# A nanobody interface with a bacterial transcriptional antiterminator

The target is a transcriptional antiterminator from Gammaproteobacteria, possibly a single domain of the full protein. Its site combines a helical face, bearing acidic and hydrophobic side chains, with neighbouring strands rich in nonpolar and hydroxyl-bearing residues.

Target sequence: MYQPLDCDLHDLLEIACMYRYLLRVDLVDGGGFEARALTTHTSAEKEEFFVLEVEDGPCSVRMDRLLAITPLEPGARFGRTELAGKVCAI

Starting nanobody: EVQLVESGGGVVQPGGSLRLSCAASGFTISNRELYWYRQAAGIERELIASIKGDGRTLYVDSVKGRFTISRDNSENTMYLQMNSLRAEDTGLYYCASLEIEDLEDGVVVTEYWGQGTLVTVSS

The predicted pose of the binder on its target:
Amino acid sequence: MYQPLDCDLHDLLEIACMYRYLLRVDLVDGGGFEARALTTHTSAEKEEFFVLEVEDGPCSVRMDRLLAITPLEPGARFGRTELAGKVCAI
Amino acid sequence: EVQLVESGGGVVQPGGSLRLSCAASGFTISNRELYWYRQAAGIERELIASIKGDGRTLYVDSVKGRFTISRDNSENTMYLQMNSLRAEDTGLYYCASLEIEDLEDGVVVTEYWGQGTLVTVSS
């Protein structure tokens, strides 16, 4: 069952999207990749996705699959931020 | 076809207020993600405020408490109320919107931008 990400962390993903940060994305199931943040998106089923740009075009990751994101650009407004298990209260 | 047109910029003294407008045509803003960005000379464009289709808002720390983003669906127009203006708020202000199309195995993202409206805070 999908639970929404904590509101403050969701906002931080949106900041990354607005500045198009290049991120290291770590996944809860293991592995990771580098991608440029594009937007957030809520599906018709009310699941929230982080949409990023990789070499082959946009891709999306459901937000509960994100372990952590780390901006790779100097001067980024935040460092490595863990998202796993941090859901929106209420 | 799709257009965003900013207005409301001008010259104002520190501590003053301005209200920017972003009139949309070619689409309906009521369920769109909408954004305000600003660009000072020699600096990359930066996000300052956003409003989601459900009404949630986000502000960067430098404007939080001073600026308010809002939307009027009947006028198809987004606004930025800027209070307590400072010299560092000087810049070209842009509105923007994203369109997202879900595909079977991915997404398409389209960005729409206005041409900007100039705000000068002169001390």

All structures and binding outcomes described here are computed predictions, and none comes from an experiment. Residues are numbered sequentially along each chain, without an antibody scheme. Each candidate is made from, and compared with, the reference: the best design so far, initially the starting nanobody.

## First contacts across the helix and strands

The first candidate has isoleucine in place of Leu58 in CDR2 and is a comparable predicted binder, so the reference stands. Leucine only grazes target Asp11 and Glu14, whereas isoleucine rests against Glu14 and Met18. Elsewhere, binder Val107 gains target Ser60 while binder Ile100 loses target Thr39.

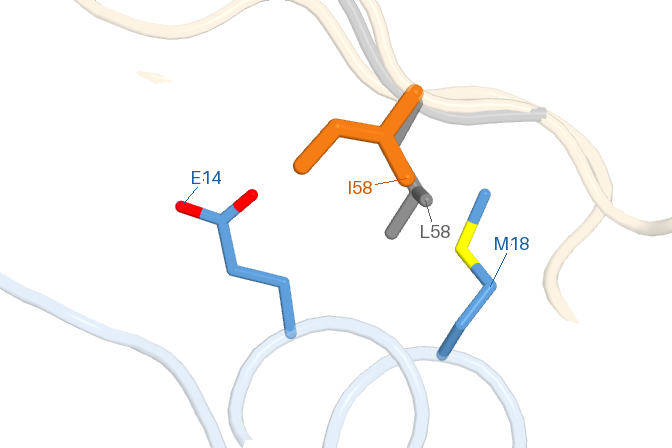
Isoleucine (orange) in place of Leu58 (gray), with target Glu14 and Met18 (blue) and the old binder overlaid on the new pose. Each close-up shows one of several predicted models, with close polar atoms joined by dashes; a bond that most other predictions lack is treated as absent in the text.

Methionine in place of Val107 and arginine in place of Glu111, both in CDR3, together leave predicted binding about level and are not kept. The pose shifts, position 107 moves from target Pro58 to His41, Phe49 and Ser60, and position 111 trades a salt bridge with target Arg20 for one with Glu53. Packing lost elsewhere, against target Met18, Thr39 and His41, may offset the gains.

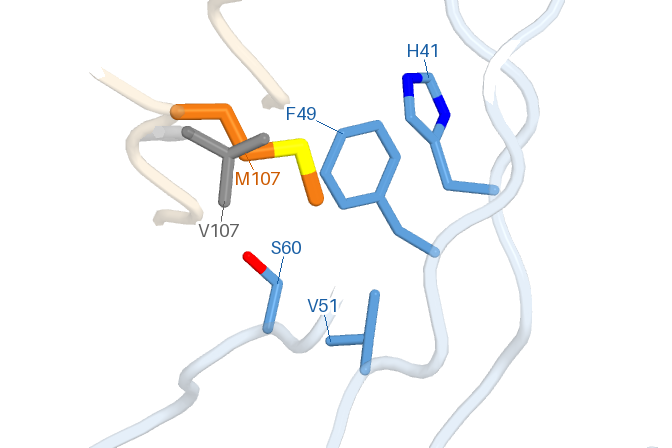
Methionine in place of Val107, old binder overlaid on the new pose, with target His41, Phe49, Val51 and Ser60.

With arginine in place of Tyr35 in CDR1, the candidate is a far better predicted binder and becomes the reference. Tyrosine lies against target Met18, whereas arginine hydrogen-bonds to the backbone of target Leu38. Binder Lys52 and the backbone of binder Asp61 also gain hydrogen bonds, to target Thr39 and Tyr19 respectively, although binder Glu111 loses its salt bridge. A long donor reaching the strand's backbone plausibly seats the whole nanobody better.

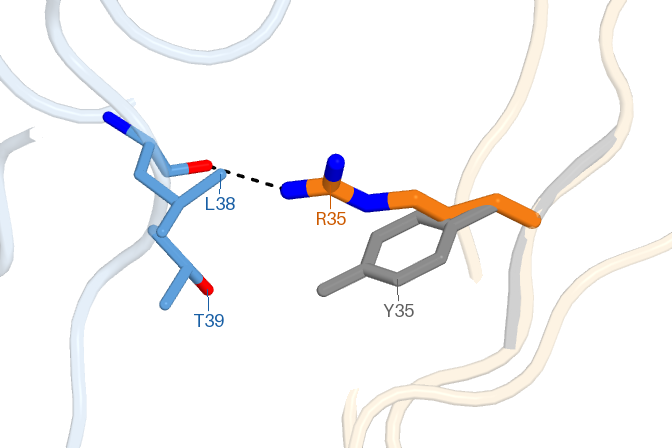
Arginine in place of Tyr35, old binder overlaid on the new pose, with target Leu38 and Thr39.

## Packing positions in the binding loops

Isoleucine in place of Val109 in CDR3 gives a poorer predicted binder, and valine stays. Both touch target Pro58, but isoleucine exchanges Leu38 for Val51, suggesting that the smaller side chain fits better beside Leu38.

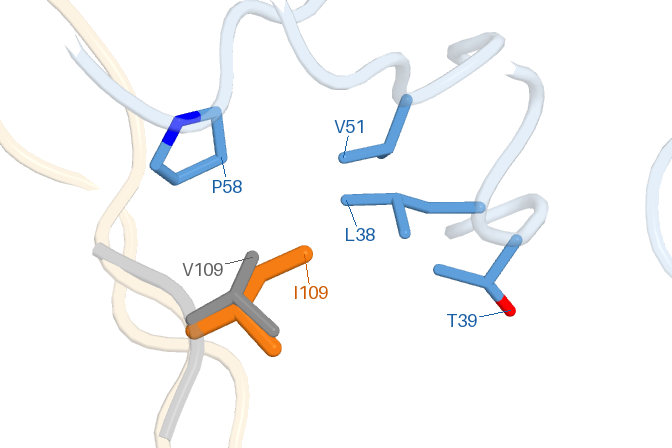
Isoleucine in place of Val109, with target Leu38, Thr39, Val51 and Pro58.

A candidate with isoleucine in place of Leu58 and valine in place of Ile100 in CDR3 is neither a better nor a poorer predicted binder, and is set aside. These conservative mutations preserve their target partners: Glu14 and Met18 for position 58, His41 for position 100.

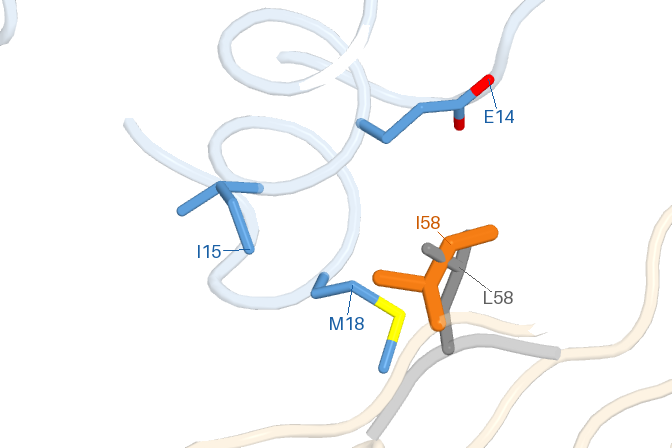
Isoleucine in place of Leu58, with target Glu14, Ile15 and Met18.

Tyrosine in place of Arg35, with isoleucine in place of Val107, yields a far poorer predicted binder. The pose shifts, and hydrogen bonds to target Leu38, Thr39 and Tyr19 are lost. Position 107 keeps target Pro58 but swaps Cys59 and Ser60 for Val51. Given its earlier effect alone, position 35 is the likelier cause, though isoleucine may contribute.

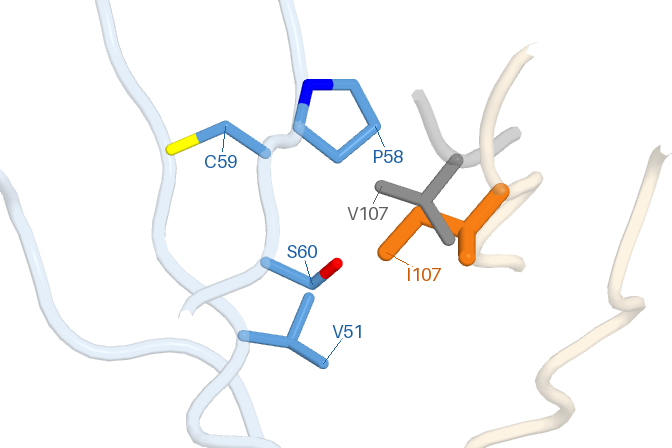
Isoleucine in place of Val107, with target Val51, Pro58, Cys59 and Ser60.

Phenylalanine in place of Leu58 makes a better predicted binder and is carried forward. The ring retains target Glu14 and Met18 and extends to Asp11, while binder Lys52 gains packing against Glu14. A broad aromatic face probably covers these successive helical turns more fully than leucine can.

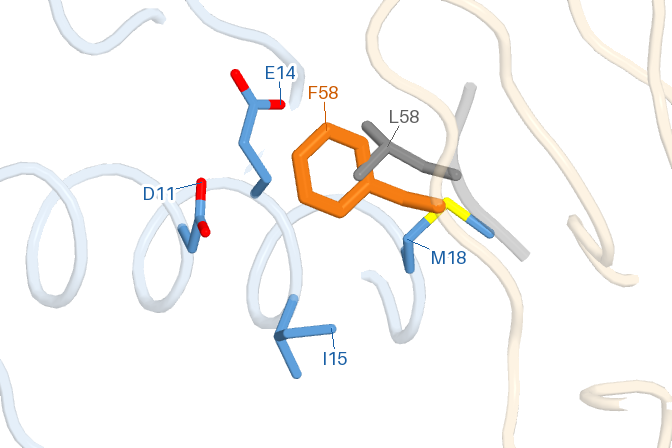
Phenylalanine in place of Leu58, with target Asp11, Glu14, Ile15 and Met18.

Leucine in place of Ile100 leaves an equivalent predicted binder, so isoleucine remains. Leucine adds target Thr39 to the existing His41 contact without evident benefit.

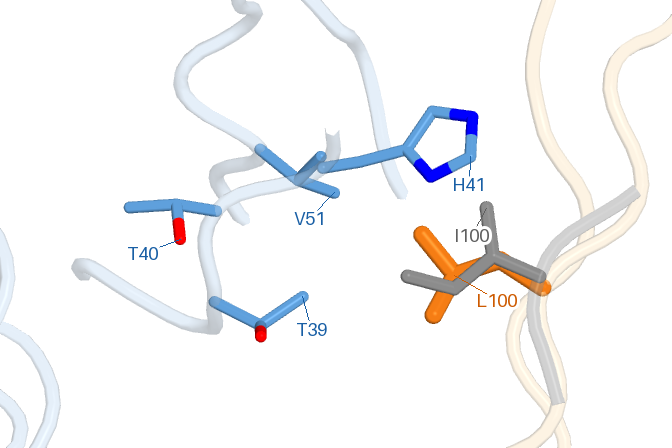
Leucine in place of Ile100, with target Thr39, Thr40, His41 and Val51.

## CDR2 and the acidic helix

With asparagine in place of Lys52, the nanobody is a far poorer predicted binder. Lysine lies along target Glu14, forms a salt bridge with it, and hydrogen-bonds to Thr39 and Thr40. Asparagine manages only a hydrogen bond to Glu14, apparently lacking the length and charge to link helix and strand.

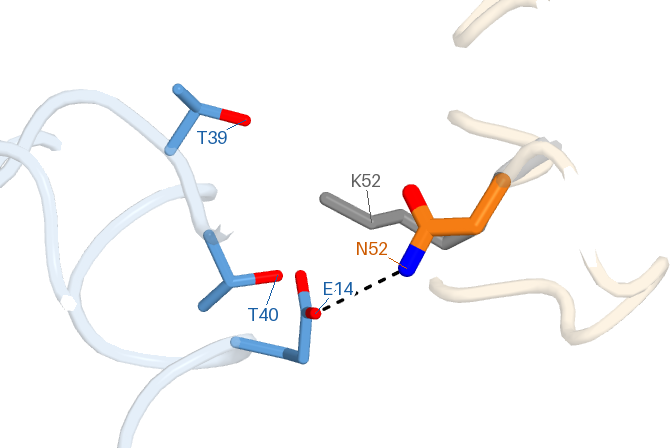
Asparagine in place of Lys52, with target Glu14, Thr39 and Thr40.

Glycine in place of Arg56 produces a similar predicted binder and is not adopted. Arginine's hydrogen bond to target His10 and its salt bridges with Asp11 and Glu14 all disappear, and glycine makes no lasting contact. The contacts do not explain this tolerance.

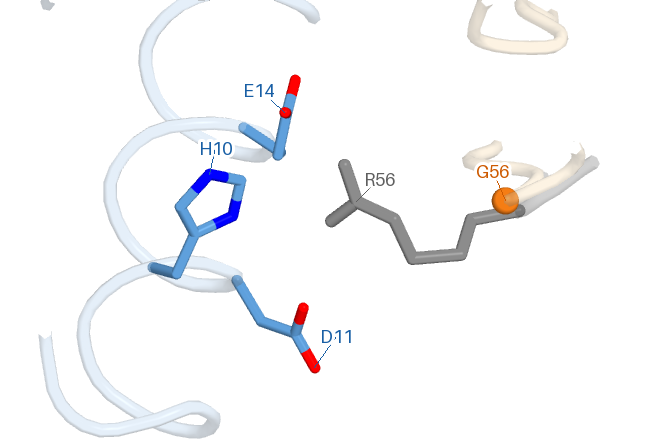
Glycine in place of Arg56, with target His10, Asp11 and Glu14.

Histidine in place of Arg56 also leaves predicted binding about unchanged, and the reference keeps arginine. The same interactions vanish without replacement. Perhaps they barely repay the cost of desolvating and immobilising arginine.

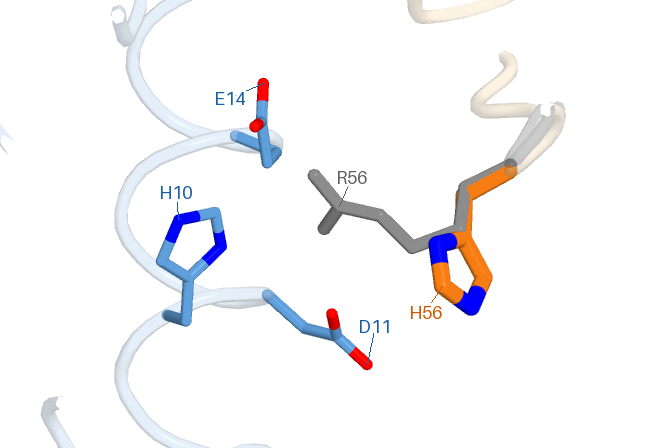
Histidine in place of Arg56, with target His10, Asp11 and Glu14.

Combining isoleucine in place of Phe58 with leucine in place of Ile100 gives a poorer predicted binder. Position 58 loses target Asp11, position 100 gains Thr39, and binder Asp102 stops packing against target His41. Because the leucine mutation alone is neutral, removal of the ring probably accounts for the decline.

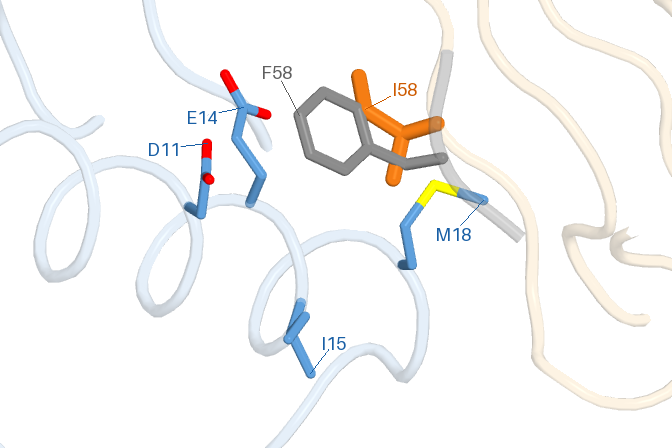
Isoleucine in place of Phe58, with target Asp11, Glu14, Ile15 and Met18.

## From the helix to the strand surface

The candidate with threonine in place of Arg35 and serine in place of Ile100 is a far poorer predicted binder. It cannot be placed reliably on the target, so its contacts are unknown. Short polar side chains may fail to replace arginine's bond to target Leu38 and isoleucine's packing against His41, but their effects cannot be separated.

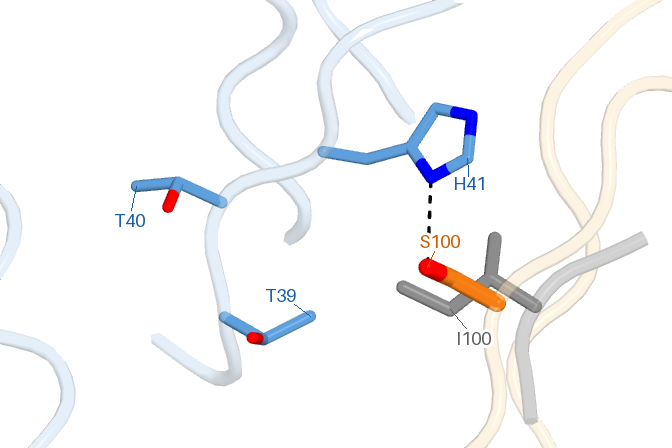
Serine in place of Ile100, with target Thr39, Thr40 and His41.

Tryptophan in place of Ser50 in CDR2 results in a far poorer predicted binder. Serine scarcely reaches target Met18, while tryptophan presses against Glu14, Cys17 and Met18. However, binder Lys52 loses its hydrogen bond to target Thr39, suggesting that the bulky ring disturbs the nearby polar network.

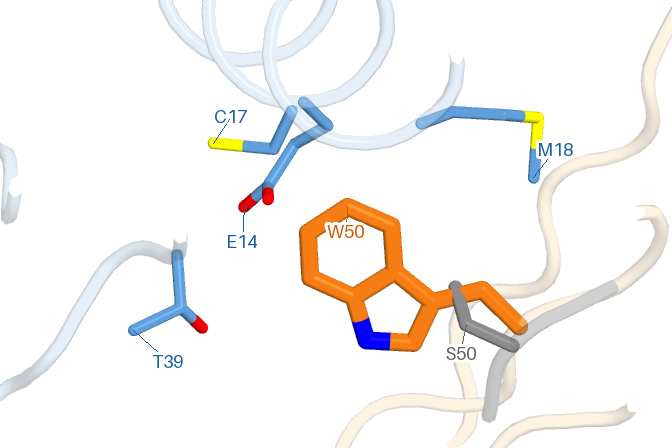
Tryptophan in place of Ser50, with target Glu14, Cys17, Met18 and Thr39.

Leucine in place of Asp102 and tryptophan in place of Glu111, both in CDR3, make a better predicted binder, which becomes the reference. Leucine gives up aspartate's hydrogen bond to target His41 but keeps the packing and adds Phe49. Tryptophan settles against target Leu38, whereas glutamate has no stable partner. Binder Leu98 and Ile100 also gain target Leu38 and Thr39, respectively. Hydrophobic side chains seem to suit these strands, although neither mutation can be credited alone.

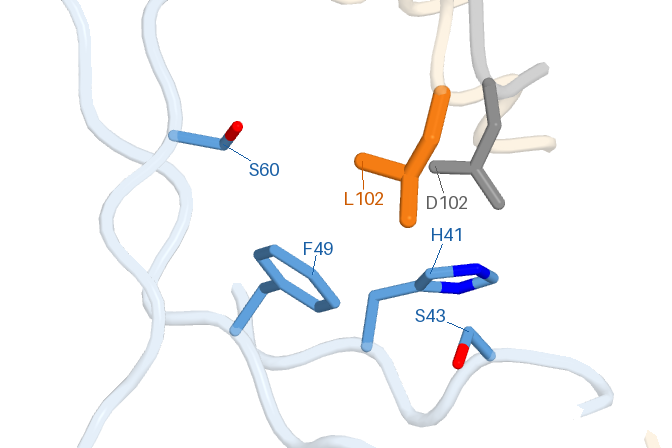
Leucine in place of Asp102, with target His41, Ser43, Phe49 and Ser60.

With asparagine in place of Lys52 and leucine in place of Ile100, the candidate is a far poorer predicted binder. Asparagine merely brushes target Glu14 and Thr40, losing lysine's salt bridge and hydrogen bonds, and binder Arg56 also loses its bridge to Glu14. Leucine adds target Val51 to Thr39 and His41. The earlier single mutations point to the missing lysine as the cause.

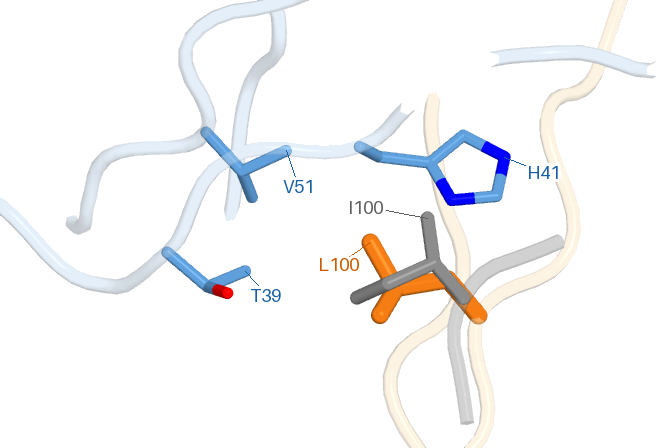
Leucine in place of Ile100, with target Thr39, His41 and Val51.

## The assembled interface

The best design carries arginine in place of Tyr35, phenylalanine in place of Leu58, leucine in place of Asp102 and tryptophan in place of Glu111. It is a far better predicted binder than the starting nanobody, with a confidently modelled interface.

Final nanobody: EVQLVESGGGVVQPGGSLRLSCAASGFTISNRELRWYRQAAGIERELIASIKGDGRTFYVDSVKGRFTISRDNSENTMYLQMNSLRAEDTGLYYCASLEIELLEDGVVVTWYWGQGTLVTVSS

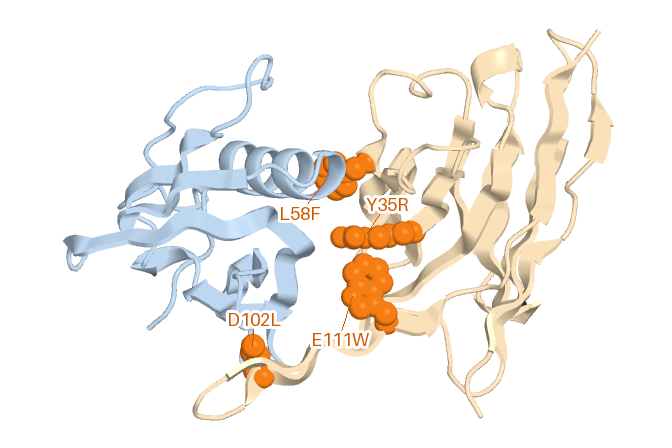
The final complex, with the target pale blue, the binder pale orange and side chains that differ from the start as orange spheres.

The predictions favor long, positively charged hydrogen-bond donors at two binder positions: Arg35, reaching the backbone of target Leu38, and Lys52, joining target Glu14 to Thr39 and Thr40. Around these, they favor an aromatic ring at binder position 58 against the helix and a hydrophobic CDR3 surface over the strands, with valine at 109 and the pair Leu102 and Trp111.

Binder position 100 appears to accept similar aliphatic residues, and Arg56 is replaceable despite its salt bridges. The predictions argue against shortening Lys52, giving up Arg35, enlarging Val109 to isoleucine, or putting a bulky ring at position 50, where added contact accompanies a far poorer predicted binder.